# A nanobody against a Halanaerobium cofactor biosynthesis domain

A lysine projecting from a β-strand supplies the only positively charged side chain in this site on the dinitrogenase iron-molybdenum cofactor biosynthesis domain-containing protein of Halanaerobium. The binder is a 120-residue nanobody. All structures and outcomes here come from computation, not from measurement.

Target sequence: MKLIIPAVGASNFETEIHENFGRANYFAVINCENNQIKFVNNTAANKSSGAGVGAAQLCADQNADAVAAYHFGPKAYEALKAAGIELLDLKEQKLIKEAFNDYQAGNLTEAEAGPGGHF

Starting nanobody: QVQLVESGGGLVQAGGSLRLSCAASGFTDTILQMAWYRQAPGKQRELVAAIASDGSTEYADFVKGRFTISRGNAKNTVYLQMNSLSVEDTAVYYCATLLEDPRGDATLYWGQGTQVTVSS

Here is the predicted structure of the unmutated complex.
Amino acid sequence: MKLIIPAVGASNFETEIHENFGRANYFAVINCENNQIKFVNNTAANKSSGAGVGAAQLCADQNADAVAAYHFGPKAYEALKAAGIELLDLKEQKLIKEAFNDYQAGNLTEAEAGPGGHF
Amino acid sequence: QVQLVESGGGLVQAGGSLRLSCAASGFTDTILQMAWYRQAPGKQRELVAAIASDGSTEYADFVKGRFTISRGNAKNTVYLQMNSLSVEDTAVYYCATLLEDPRGDATLYWGQGTQVTVSS
Repeated sequence: MKLIIPAVGASNFETEIHENFGRANYFAVINCENNQIKFVNNTAANKSSGAGVGAAQLCADQNADAVAAYHFGPKAYEALKAAGIELLDLKEQKLIKEAFNDYQAGNLTEAEAGPGGHF
Repeated sequence: QVQLVESGGGLVQAGGSLRLSCAASGFTDTILQMAWYRQAPGKQRELVAAIASDGSTEYADFVKGRFTISRGNAKNTVYLQMNSLSVEDTAVYYCATLLEDPRGDATLYWGQGTQVTVSS
């Protein structure tokens, strides 16, 4: 099981979660079986358009099973769902370790698309 | 293959000091950070101190100035000077290193840990 969380930097489990999935500087890729963590550089972050779709492709390339974030833009949501990736909402978690612990405990709920996500 | 070798753990009386050492080897990637974590029985592993490649340091709030992280002359070596130890500092202490590959991705690698036991 691989969980991906948008990260503000490449440091450790105390790294802060990035507020914007598509524009995150890094993705923390966590192997849940051995607690290995890899910070993948988000090369799509600076695009004028398509950052969310580019970020979703990066997550798919890492063979992610799930992505947890505060929000998913509509295009990122659709791209991640098309790749068969589970999308999970974060609420009060601030650090990578908090999201990871809640994921392992089964305490995260499925995400809806961003604003107006009832299309 | 990345190897992290910790040393310097052991039994010490409360109020005492220990110096932990860690040497990293088996890689050509860039070291972005070296750190110490600890894990007490029944608790989650937590950051104690980190030192980045630029020399900047980060300490957990519970350290309260008692511990000092430093880098050795060989830049792949890190130390943790632990002073004024209390029973609450009893844990397995893990060295960790964050390595950056040529693609700009960074991976955190762990050592096997060294036991620190503080007796009252």

Numbering is sequential along each chain and follows no antibody scheme. In the starting model, the binder's CDR3 pairs with the target strand, with backbone hydrogen bonds from Ala106 to target Phe39 and from Leu108 to target Ile37. Binder Asp105 forms a salt bridge with the lysine, target Lys38, while Gln33 of CDR1 meets a target loop.

## The target loop and its surroundings

The Gln33Ile edit is predicted to leave the binder far less able to bind the target. Binder Gln33 hydrogen-bonds to target Ser11 and Asn12, which an isoleucine side chain cannot do. That loss may be why the design finds no reliable placement. The starting design remains the running best.

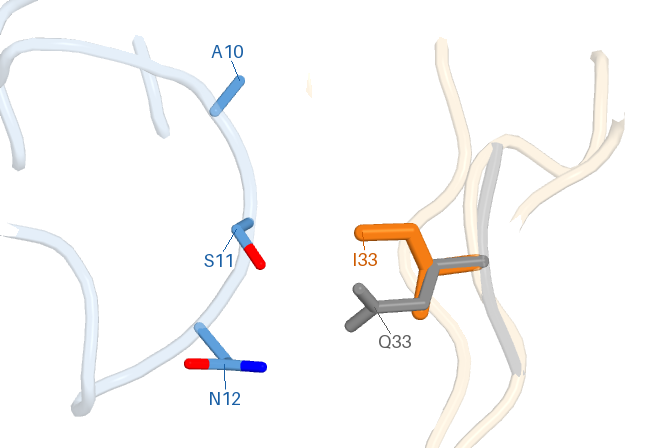
Gln33Ile overlaid on the earlier pose, with the old side chain gray, the new one orange, and target Ala10, Ser11 and Asn12 blue. The close-ups each come from a single predicted structure, whose polar contacts are dashed; some don't hold up in repeat predictions, and the text doesn't count them.

If Gln33Glu/Leu108Gln is introduced, binding is expected to improve. Binder Glu33 keeps the hydrogen bonds to target Ser11 and Asn12 and now also rests against Asn12, which gains a hydrogen bond from binder Glu58. Binder Gln108, like the leucine before it, pairs with and lies against target Ile37. A closer fit to the loop is plausible, but this design cannot apportion credit. Both edits are carried forward.

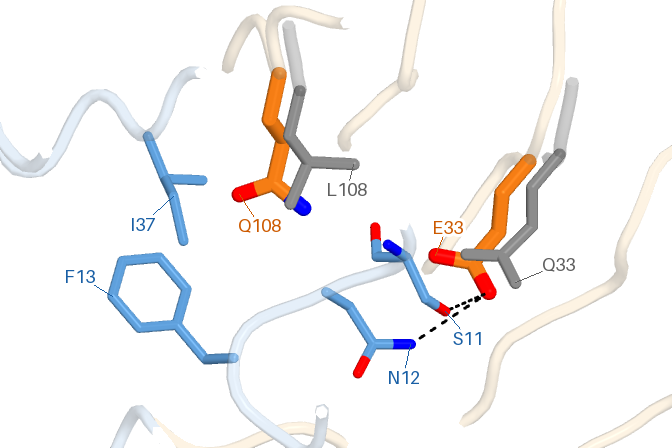
Gln33Glu/Leu108Gln with target Ser11, Asn12, Phe13 and Ile37.

The Glu58Asp/Gln108Leu design's predicted affinity sinks far below the running best, and its pose is uncertain. In CDR2, the shorter aspartate may fail to reach target Asn12, while in CDR3 leucine removes a polar group beside target Ile37. Either change could contribute.

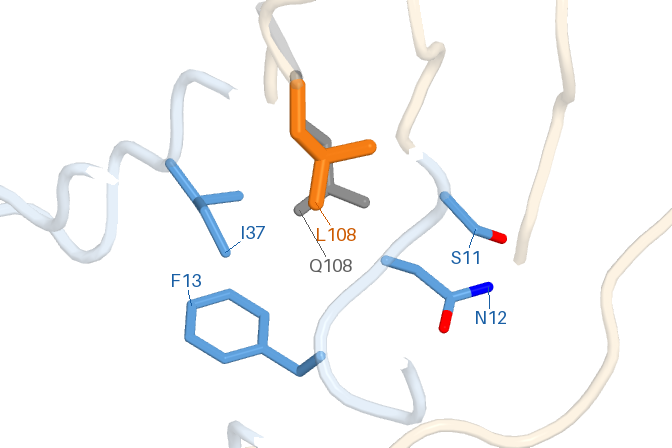
The Gln108Leu edit with target Ser11, Asn12, Phe13 and Ile37.

Modelled binding, given Ala50Leu/Gly104Phe, drops sharply. In the running best, Ala50 of CDR2 only grazes target Asn12, as Gly104 of CDR3 does target Tyr26 and Asn41. No convincing complex emerges with the larger residues. Leucine might crowd the target loop, or phenylalanine might disfavor a backbone turn that glycine allows.

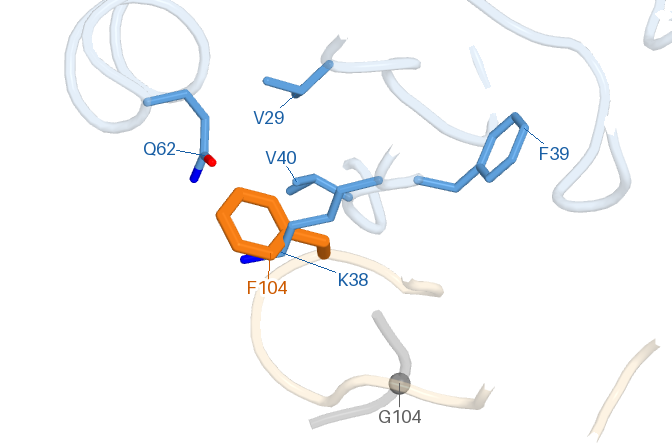
Gly104Phe overlaid on the earlier pose, with target Val29, Lys38, Phe39, Val40 and Gln62.

## The paired strand and its neighbors

Ala106Trp/Gln108Trp against the running best gives a large predicted advantage to the running best. These binder positions hydrogen-bond through their backbone to target Phe39 and Ile37. Such bonds need the chains to lie close together, and bulky indole rings may hold them apart. The design cannot be placed with confidence.

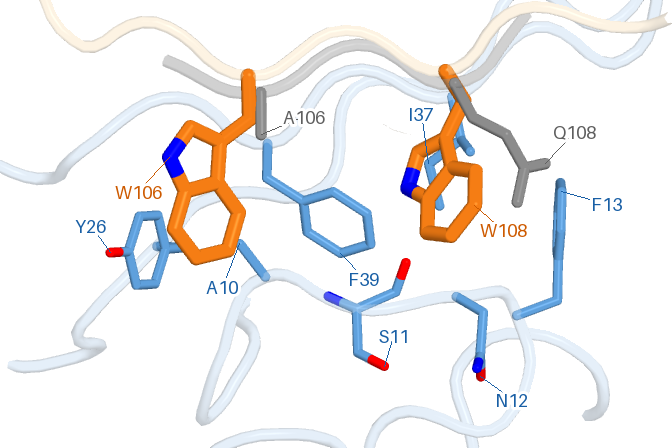
Ala106Trp/Gln108Trp overlaid on the earlier pose, with target residues including Phe13, Tyr26, Ile37 and Phe39.

The Glu33Ala/Tyr109Glu design is predicted to be much less able to bind, and it has no dependable pose. Alanine removes the binder side chain that hydrogen-bonds to target Ser11 and Asn12. Glutamate adds a charge in CDR3, where Tyr109 only brushes target Gln36. The two effects are not separated.

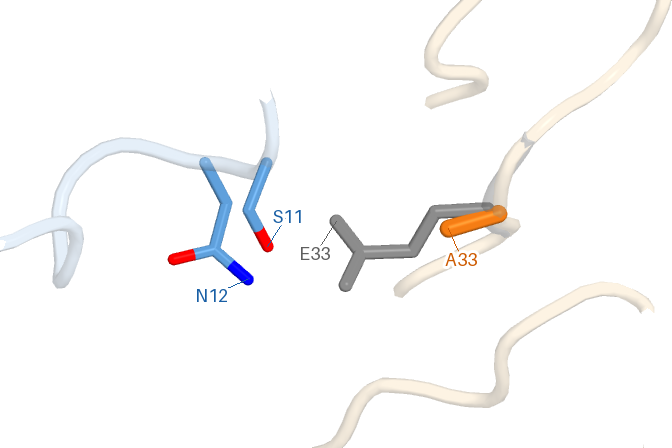
Glu33Ala overlaid on the earlier pose, with target Ser11 and Asn12.

If Asp105Trp/Ala106Leu is introduced, binding is expected to weaken greatly. Besides its salt bridge, binder Asp105 lies against target Lys38 and Val40 and hydrogen-bonds to the backbone of target Asn41. Tryptophan gives up the charge, and leucine adds bulk where the binder pairs with target Phe39. Either might account for the unresolved binding mode.

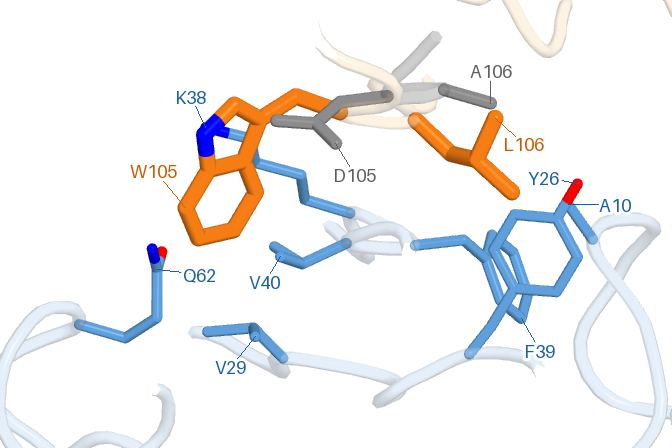
Asp105Trp/Ala106Leu overlaid on the earlier pose, with target residues including Tyr26, Lys38, Phe39 and Val40.

The Asp105Gln design's computed affinity falls far below the running best. Glutamine can still form hydrogen bonds, but it is longer than aspartate and cannot make a salt bridge with target Lys38. No reliable pose results, suggesting that polarity alone is insufficient at this binder position.

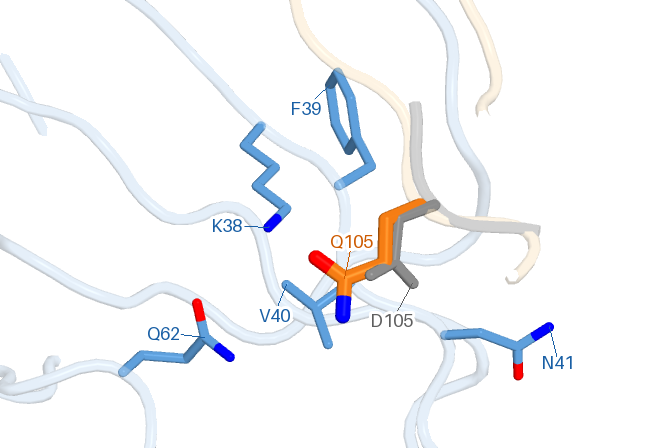
Asp105Gln overlaid on the earlier pose, with target Lys38, Phe39, Val40, Asn41 and Gln62.

Predicted binding, given Asp105Arg, drops steeply, and the binder's placement becomes doubtful. A long, positive side chain replaces the short acid beside target Lys38. This probably turns attraction into repulsion and also forfeits the hydrogen bond to the backbone of target Asn41.

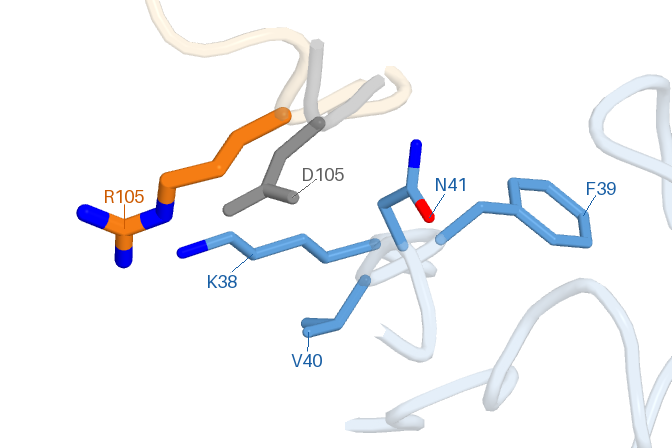
Asp105Arg overlaid on the earlier pose, with target Lys38, Phe39, Val40 and Asn41.

## CDR2 and the flanks of CDR3

Glu58Gln against the running best gives the predicted advantage to the new design. Binder Glu58 hydrogen-bonds to target Asn12 but sits close to another negative charge, target Glu14. Glutamine has about the same reach and keeps the hydrogen bond, so the gain likely comes from relieving repulsion. The edit joins Gln33Glu/Leu108Gln in the running best.

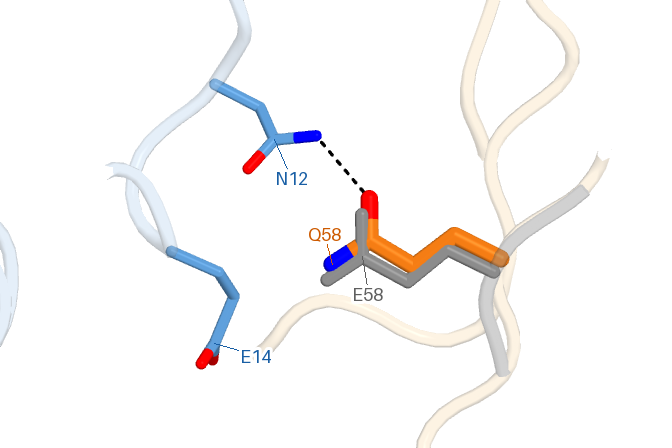
Glu58Gln with target Asn12 and Glu14.

The Thr107Asn edit is predicted to leave the binder far less able to bind. Binder Thr107 rests against target Gln36, between the CDR3 residues that pair with the target backbone. The β-branched threonine favors an extended strand more than asparagine does, which may explain why the complex is no longer well defined.

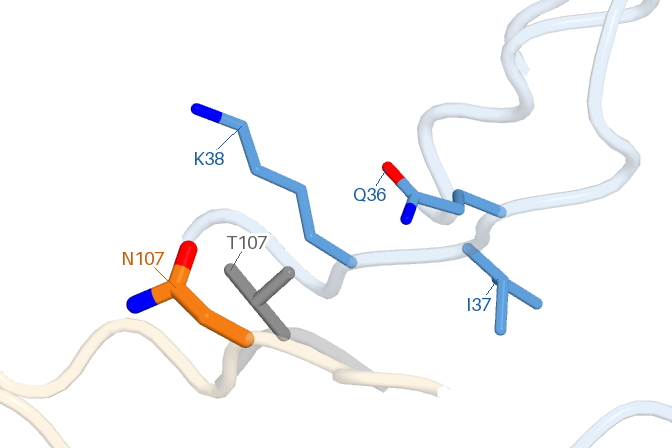
Thr107Asn with target Gln36, Ile37 and Lys38.

If Leu98Pro is introduced, binding is expected to weaken severely. Leu98, early in the binder's CDR3, touches both target Ser11 in the loop and target Phe39 in the strand. Proline offers less reach and lacks a backbone amide hydrogen, so it could disturb both the packing and the shape of CDR3. No trustworthy pose is found.

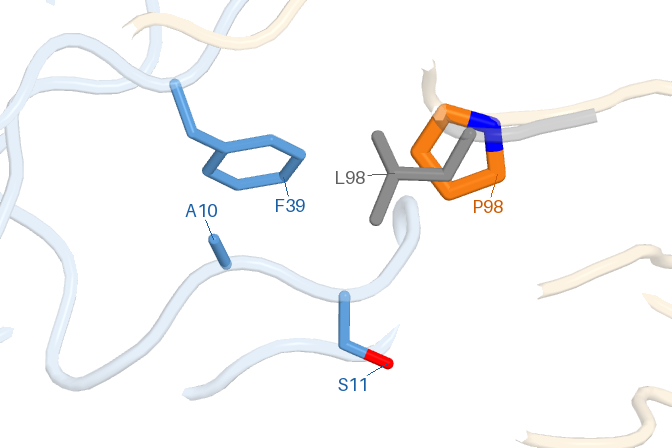
Leu98Pro overlaid on the earlier pose, with target Ala10, Ser11 and Phe39.

The Tyr109Pro design's predicted affinity sinks far below the running best, with no settled orientation on the target. The glancing contact between binder Tyr109 and target Gln36 hardly explains this. Proline may instead distort the backbone next to binder Gln108, which pairs with target Ile37.

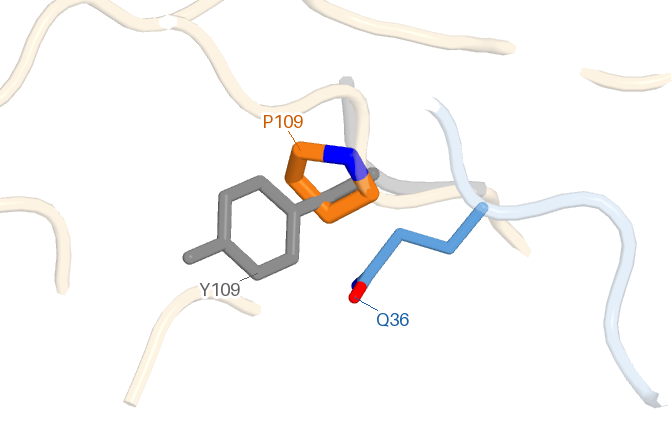
Tyr109Pro overlaid on the earlier pose, with target Gln36.

Computed binding, given Asp54Gly/Gln58Glu, drops by a wide margin. Binder position 54 in CDR2 makes no lasting target contact before or after, and position 58 keeps its hydrogen bond to target Asn12. Restoring the acid presumably renews repulsion from target Glu14, and glycine may loosen CDR2, but the contacts do not explain so large a loss.

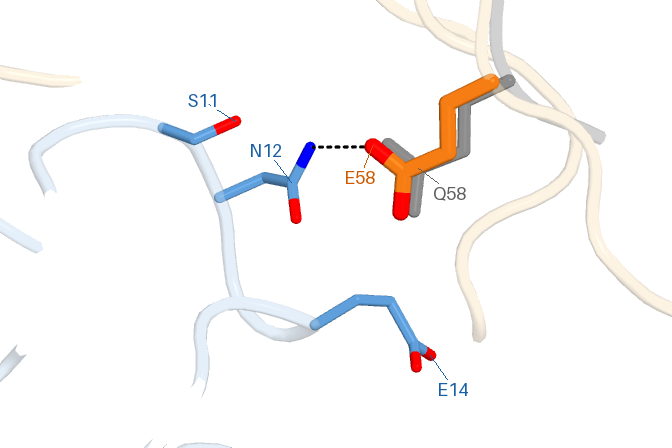
The Gln58Glu edit with target Ser11, Asn12 and Glu14.

## Around target Ile37 and Lys38

Asp105Ile against the running best gives a large predicted advantage to the running best. Isoleucine could in principle pack against target Val40, but its side chain can neither pair with the charge of target Lys38 nor hydrogen-bond to target Asn41. As with the other replacements here, the pose is uncertain, pointing to a need for the short carboxylate.

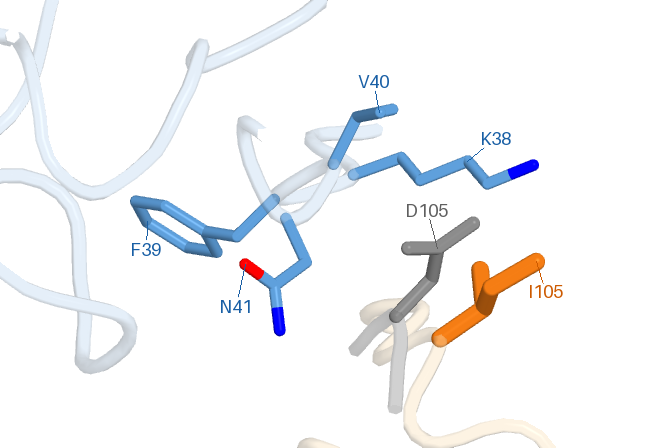
Asp105Ile overlaid on the earlier pose, with target Lys38, Phe39, Val40 and Asn41.

The Gln108Leu edit alone is predicted to leave the binder much less able to bind. Leucine retains the backbone bond and packing with target Ile37 and adds contact with target Phe13, while binder Gln44 in the framework stops packing against target Asn101. A small shift of the whole binder is possible, though the contacts explain the outcome poorly. In this background, the model prefers glutamine despite leucine's extra hydrophobic contact.

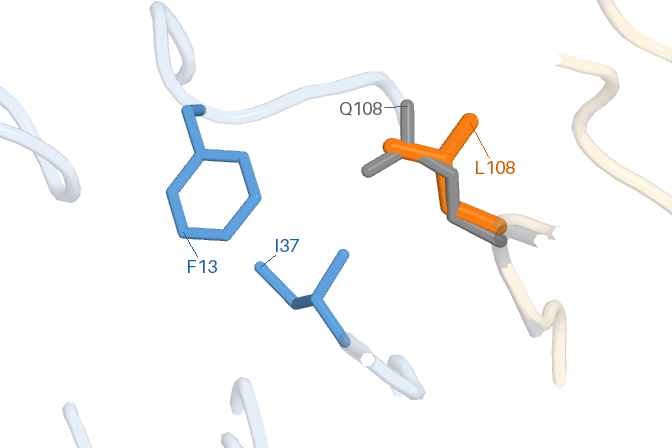
Gln108Leu with target Phe13 and Ile37.

If Arg103Trp/Ala106Met is introduced, binding is expected to weaken greatly. Tryptophan removes a positive CDR3 charge near target Lys38, while methionine enlarges the binder residue paired with target Phe39, and no credible pose remains. Every design that enlarges Ala106 fares poorly, consistent with crowding, but each also carries a second edit.

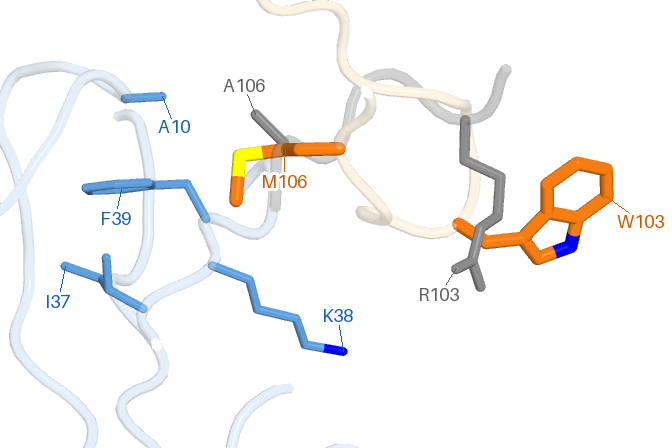
Arg103Trp/Ala106Met with target Ala10, Ile37, Lys38 and Phe39.

## The whole interface

The best design overall is Gln33Glu/Glu58Gln/Leu108Gln. It is predicted to bind far better than the starting nanobody, and its interface is modelled with moderate confidence.

Final nanobody: QVQLVESGGGLVQAGGSLRLSCAASGFTDTILEMAWYRQAPGKQRELVAAIASDGSTQYADFVKGRFTISRGNAKNTVYLQMNSLSVEDTAVYYCATLLEDPRGDATQYWGQGTQVTVSS

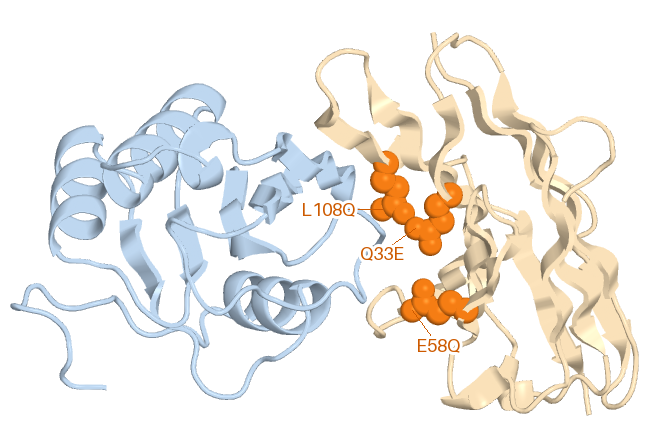
The final complex, with the target pale blue, the binder pale orange, and the Gln33Glu/Glu58Gln/Leu108Gln side chains as orange spheres.

At the target loop, the predictions favor polar side chains with enough reach to hydrogen-bond: glutamate at binder position 33 for target Ser11 and Asn12, and neutral glutamine at binder position 58, near target Glu14. The binder framework, which no edit tests, adds Tyr37 and Trp110 against target Phe13, Leu47 against target Glu14, and Gln44 against target Asn101.

Along the target strand, they favor a CDR3 that pairs backbone to backbone, with aspartate at 105 facing target Lys38, alanine at 106, threonine at 107 and glutamine at 108, supported by binder Leu98 against target Phe39.

The predictions argue against replacing binder Asp105 with a neutral or positive residue, and against isoleucine at 33, an acid at 58, asparagine at 107, leucine at 108 and proline at 98 or 109. Bulk at binder positions 50, 104 and 106 also appears unfavorable, although that evidence comes only from paired edits.